User: The target is a DUF3558 domain-containing protein from Saccharomonospora glauca: MVLASGMLITGCSLFQSSRSIEPCDLLSSSELSSFGNYGSPERTSRSNYKECTWRNSTTEPFLNTVMPQVGVRVSPDTRFQSQVTGQTADGRPLKERQTDATCTVTLSVFKKPTRKKKGIVEISVAMPDPKDNCVTAHKLADIVSPKLY

The starting design is a 63-residue minibinder: MSPIARKIAELRAILHRLVRRWQYVRKNSGGSDKGTRLEDELKEKIFRTWREIRKYERLLAAQ

Where do they meet?

Reply: All structures and binding effects here are computed, not measured. The binder's first helix lies against target Phe62 and Val66 and reaches Arg46 and Glu51 on the target's strands. Its second helix meets target Leu63, Met67 and the loop from Thr99 to Ala101.

User: The first step mutates the binder with Lys27→Glu and Lys43→Arg. What happens?

Reply: The pair is predicted to improve binding and becomes the running best. In helix two, Lys43 only grazes the target, whereas Arg43 rests on target Val66 and Met67 and hydrogen-bonds to the Val66 backbone. Glu27 makes no lasting contact, but removes a positive charge near target Arg46. Either could help.

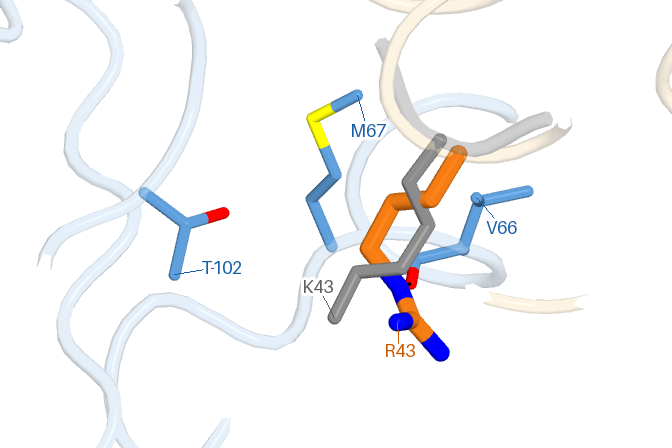
Lys43→Arg near target Val66, Met67 and Thr102, with the old side chain gray, the new one orange and target residues blue. These views use one predicted model apiece and draw its polar contacts as dashes; the discussion ignores those that don't recur across predictions.

User: What about Arg12→Lys, Trp22→Leu and Arg48→Gln?

Reply: Predicted binding is essentially unchanged, so the running best stays. The binder gives up salt bridges to target Glu60 and Asp100, along with Trp22's packing on target Thr65 and Val66. A new salt bridge from binder Glu39 to target Arg73 may compensate.

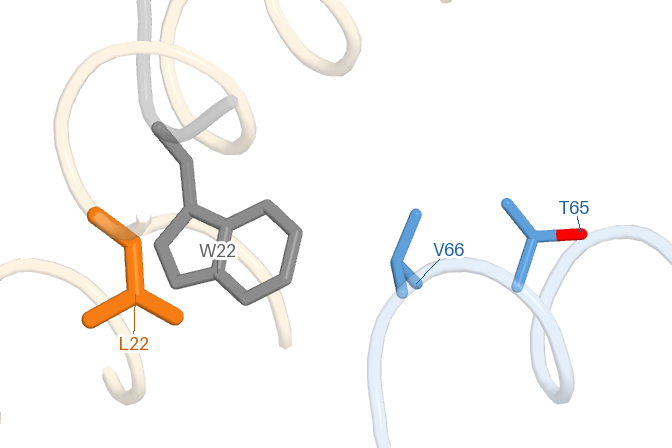
Trp22→Leu beside target Thr65 and Val66.

User: And Arg43→Tyr with Phe47→Leu?

Reply: They are predicted to destabilize the complex severely, leaving no reliable pose. Tyrosine cannot reproduce arginine's flexible reach to the target backbone, and leucine is smaller than the ring that covers target Met67, Ala101 and Pro130. Either loss could matter.

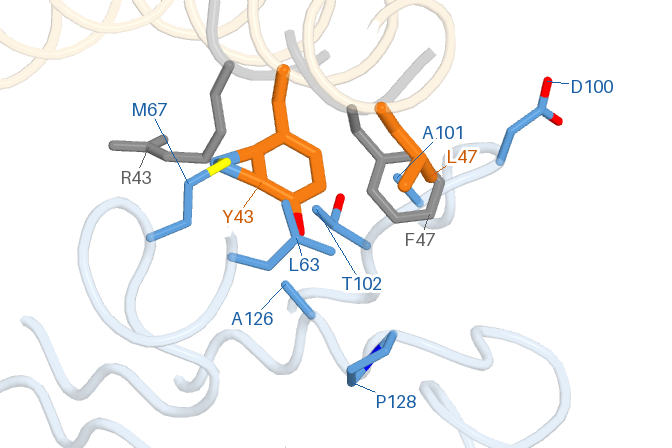
Arg43→Tyr and Phe47→Leu near target Met67, Ala101 and Thr102.

User: How do Arg26→Glu and Glu44→Lys fare?

Reply: This is a far poorer predicted binder, and its placement is uncertain. In the running best, Arg26 on helix one pairs with target Glu51, while Glu44 on helix two hydrogen-bonds to target Thr99 and the backbone of Asp100 and Ala101. Backbone NH groups need an acceptor, which lysine's side chain lacks.

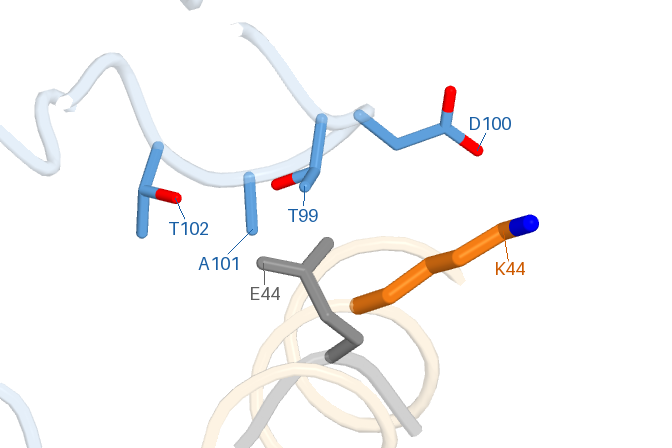
Glu44→Lys at the target loop from Thr99 to Thr102.

User: Suppose Phe47→Leu comes with Leu15→Tyr.

Reply: That is predicted to impair binding. Tyr15 keeps leucine's contact with target Phe62 and adds a hydrogen bond to its backbone. Leu47 still touches target Met67 and Ala101 but loses Pro130, and the binder shifts. The extra hydrogen bond seems not to make up for the altered fit.

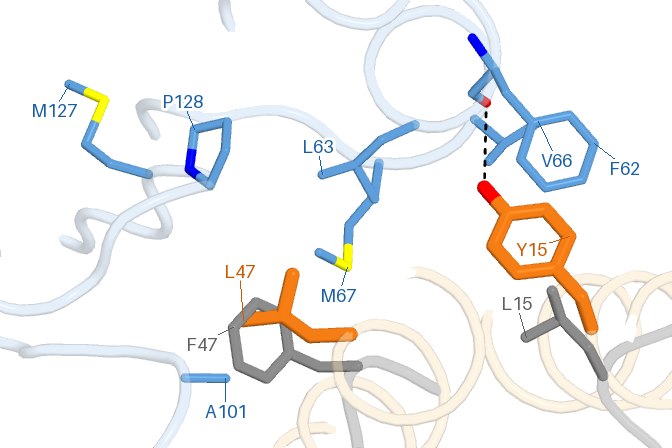
Phe47→Leu and Leu15→Tyr near target Phe62, Met67 and Ala101.

User: What of Leu15→Tyr, Trp22→Ile and Ile46→Arg?

Reply: Predicted binding is heavily impaired, with no trustworthy pose. The original residues all lie against the target stretch from Phe62 to Val66. Putting a charge where Ile46 meets that nonpolar valine may be costly, though the other mutations could contribute.

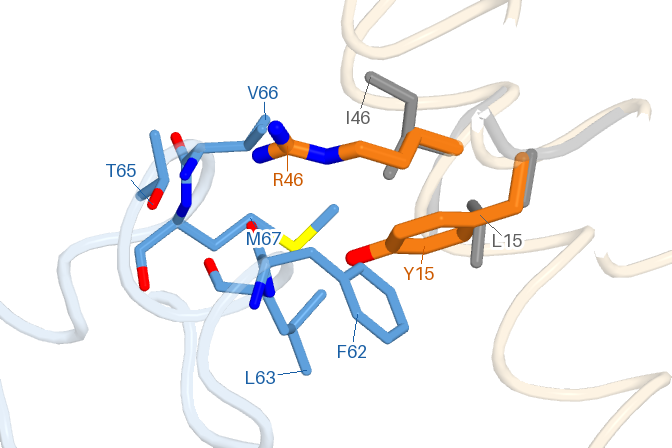
Leu15→Tyr and Ile46→Arg near target Phe62 and Val66, with the variant laid onto the earlier design's pose.

User: Next, Arg26→Gln and Phe47→Arg?

Reply: The complex is predicted to be greatly destabilized, and the binder cannot be placed with confidence. Glutamine cannot form Arg26's salt bridge to target Glu51, and arginine brings charge to Phe47's largely hydrophobic patch. Both are plausible causes.

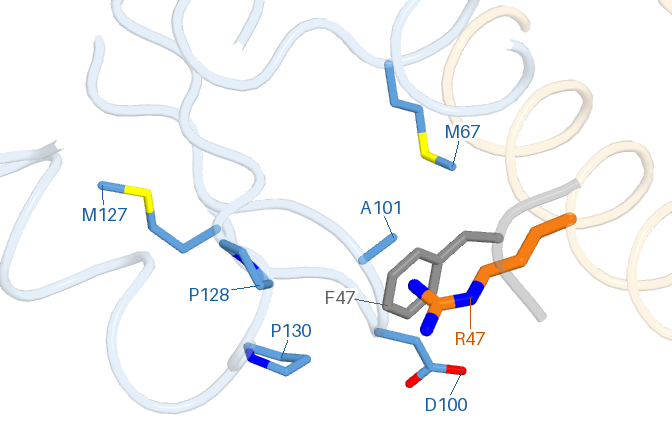
Phe47→Arg near target Met67, Ala101 and Pro130.

User: And Leu15→Ile, Arg26→Met and Ile46→Leu?

Reply: They give a poorer predicted binder. Ile15 and Leu46 preserve the packing on target Phe62 and Val66. Met26 keeps a backbone hydrogen bond with target Arg46 but drops the salt bridge to Glu51, perhaps the costly change, since nothing replaces it.

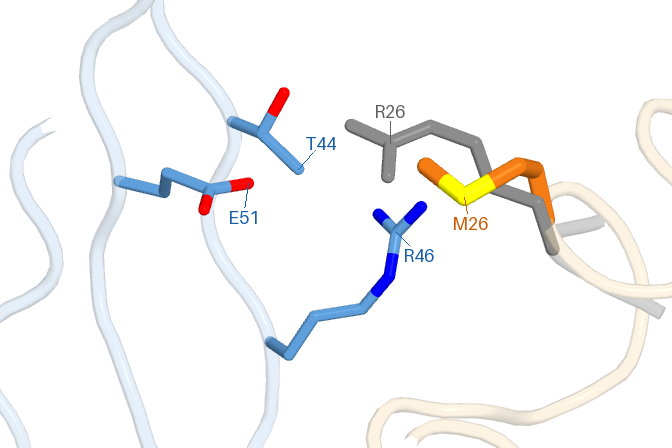
Arg26→Met beside target Thr44, Arg46 and Glu51.

User: What do Thr36→Ile and Arg43→Lys do?

Reply: They are predicted to destabilize the complex. Residue 36 barely reaches the target either way. Lys43 still lies on target Met67 but loses the hydrogen bond to Val66, and the pose moves. New salt bridges to target Arg73 and Arg97 do not rescue it, which suggests that positive charge alone is not enough at 43.

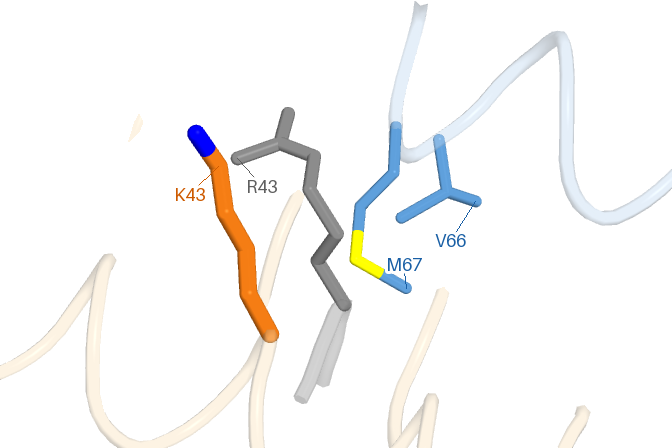
Arg43→Lys beside target Val66 and Met67.

User: How about Gln23→Met, Arg26→Phe and Glu44→Arg?

Reply: Together they are predicted to impair binding. Residue 23 still only brushes target Thr65. Phe26 leans on target Arg46 but cannot pair with Glu51. Arg44 touches target Thr99 without any of glutamate's hydrogen bonds, so that loop appears to want an acceptor, despite its own negative Asp100.

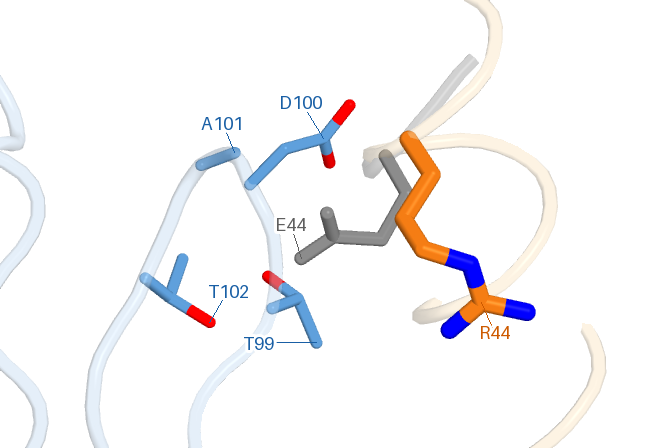
Glu44→Arg beside target Thr99, Asp100 and Ala101.

User: What if Arg26→Glu comes with Val19→Leu?

Reply: The result is about as good a predicted binder as the running best, which stays. Residue 19 moves from target Val66 to Phe62. Residue 26 trades its salt bridge with target Glu51 for one with Arg46, so either charge can find a partner. This points toward Lys44 as the trouble in the earlier Glu26 variant, unless Leu19 is compensating here.

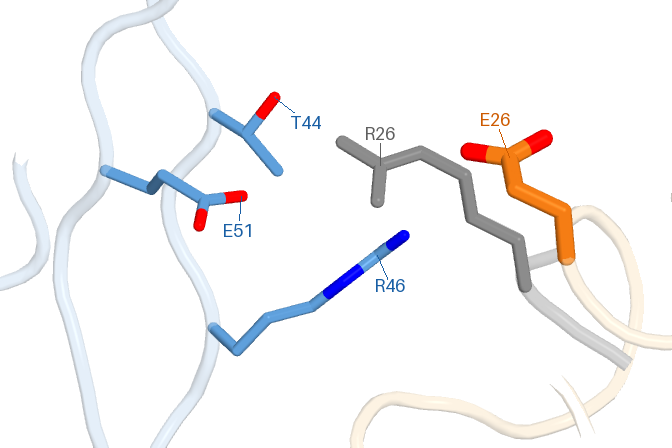
Arg26→Glu near target Arg46 and Glu51.

User: And Arg26→His, Arg43→Gln and Ile46→Leu?

Reply: Binding is predicted to be much impaired, and no dependable pose emerges. Leu46 has kept its packing before, so suspicion falls on replacing the arginines: shorter, mostly neutral side chains may not reach target Glu51 and the Val66 backbone.

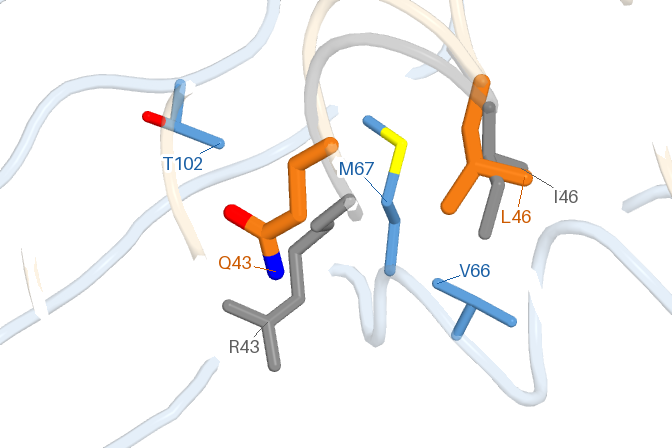
Arg43→Gln and Ile46→Leu near target Val66, Met67 and Thr102.

User: What follows from Ser29→Ala, Glu44→Asp and Trp50→Tyr?

Reply: These are predicted to stabilize the complex, and all three enter the running best. The shorter Asp44 retains the hydrogen bonds to target Thr99, Asp100 and Ala101. Tyr50 stays on target Phe62 and Leu63 but leaves Pro128, and residue 29 remains out of contact. Binder Glu27 now settles against target Arg46. No single mutation can be credited.

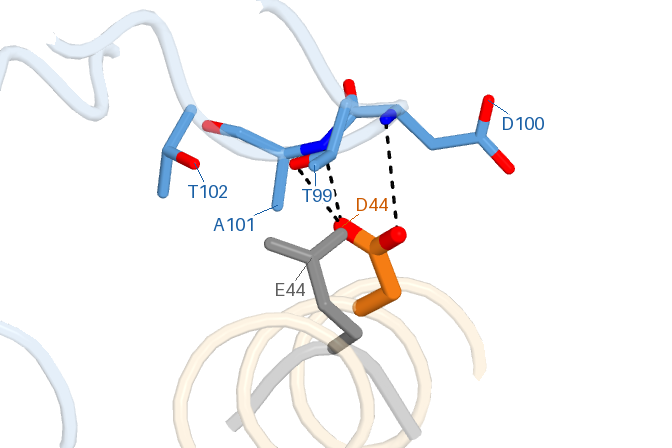
Glu44→Asp at the target loop from Thr99 to Thr102.

User: Then Val19→Phe, Glu27→Phe and Arg54→Ser?

Reply: That makes a poorer predicted binder. Phe19 packs more fully on target Val66, and Ser54 loses only a faint touch on target Glu60. Phe27 reaches target Thr44 but sacrifices glutamate's salt bridge with Arg46, which may outweigh the added packing.

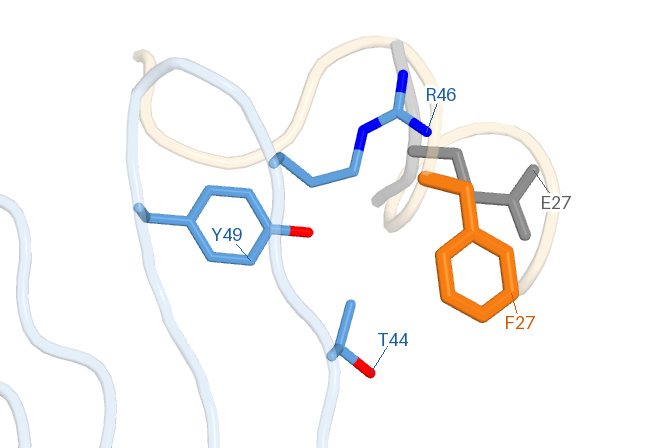
Glu27→Phe beside target Thr44, Arg46 and Tyr49.

User: What about Gly30→His, Thr36→Val and Tyr50→Arg?

Reply: They are predicted to destabilize the complex sharply. Gly30, in the binder's connecting loop, makes a backbone hydrogen bond with target Asn48; histidine loses it, possibly because the turn needs glycine's flexibility. Arg50 exchanges packing on target Phe62 for a salt bridge with Glu60. Residue 36 remains peripheral.

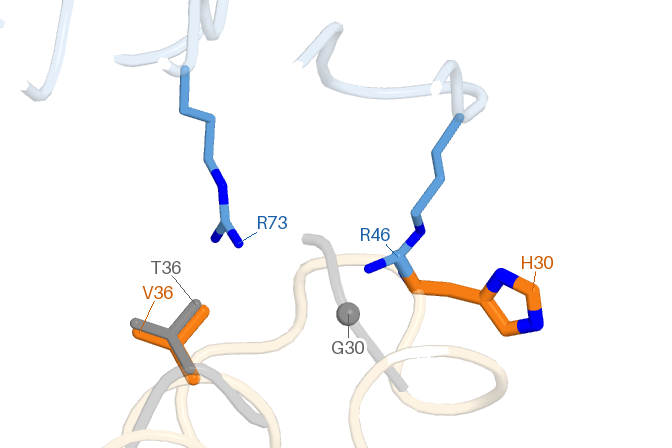
Gly30→His and Thr36→Val near target Arg46 and Arg73, with the old binder laid onto the new pose.

User: And Thr36→Val with Tyr50→Lys?

Reply: This is a better predicted binder and becomes the running best. The contacts don't explain why: Val36 only skims target Arg73, Arg97 and Glu122, and Lys50 gives up tyrosine's packing for light touches on target Leu63 and Met67. Since Val36 is shared, the previous step's loss more likely comes from His30 or Arg50.

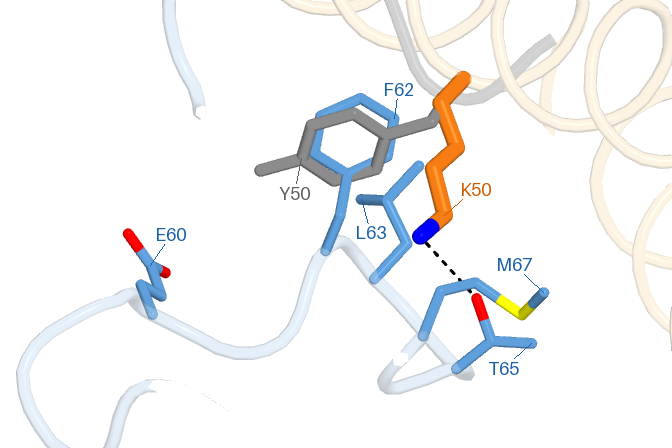
Tyr50→Lys near target Phe62, Leu63 and Met67.

User: How do Val25→Ile, Arg51→Tyr and Ala62→Arg fare?

Reply: They are predicted to impair binding greatly. None of these positions has a steady target contact beforehand, and afterward only Tyr51 grazes target Pro128. Yet the binder shifts, its Trp22 leaving target Met67 and its Arg43 losing a hydrogen bond to the Pro68 backbone. The cause is unclear.

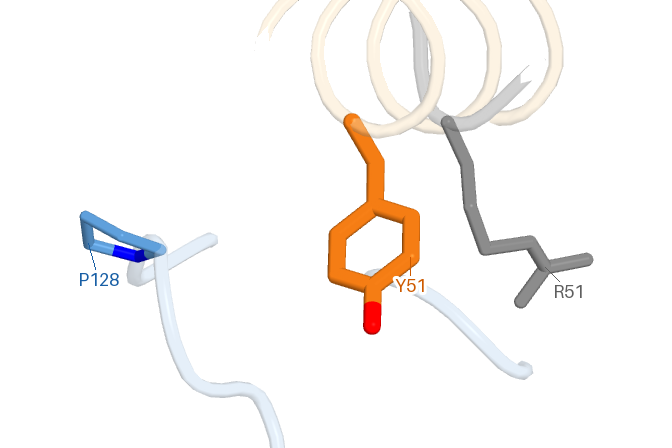
Arg51→Tyr beside target Pro128.

User: And Arg26→Phe, Lys50→Tyr and Glu57→Gln?

Reply: The variant is a much poorer predicted binder. Arg26 hydrogen-bonds with target Thr44 and Tyr49 and pairs with Glu51, whereas phenylalanine merely brushes them. Tyr50 gains a hydrogen bond to target Glu60, and residue 57 stays clear of the target. As Tyr50 belongs to an earlier running best, Phe26 is the likeliest cause.

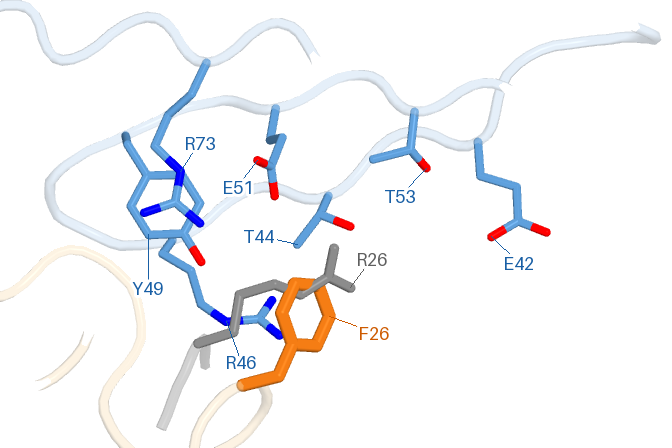
Arg26→Phe near target Thr44, Arg46, Tyr49 and Glu51.

User: Which design is best overall?

Reply: The one carrying Lys27→Glu, Ser29→Ala, Thr36→Val, Lys43→Arg, Glu44→Asp and Trp50→Lys. It is a far better predicted binder than the start, with a confidently modelled interface: MSPIARKIAELRAILHRLVRRWQYVRENAGGSDKGVRLEDELRDKIFRTKREIRKYERLLAAQ

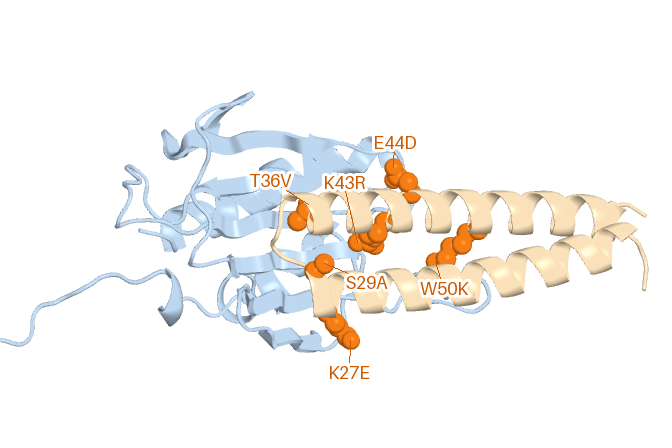
The final complex, with the target pale blue, the binder pale orange and side chains that differ from the start as orange spheres.

User: So what does this target want from a binder?

Reply: The predictions favor polar anchors around a hydrophobic center, though every inference comes from combined mutations. On helix two, they favor a carboxylate at 44 for the target's Thr99 to Ala101 loop, and arginine at 43 to lie on target Met67 and bond to the nearby backbone. Phe47 covers target Ala101 and Pro130, while Ile46 and Trp22 meet target Met67, although a variant without Trp22 holds level.

Toward the binder's loop, they favor charge: Arg26 for target Glu51, Glu27 for target Arg46, and then Gly30 for its backbone bond to target Asn48. Glutamate at 26 is tolerated in one setting. Binder Glu39, Asp40 and Arg48 add salt bridges to target Arg73, Arg97 and Asp100, and position 50 needs no aromatic ring.

The predictions argue against positive residues at 44, neutral ones at 26, replacing Arg43, Phe47 or Gly30, and putting charge on the hydrophobic center at 46 or 47.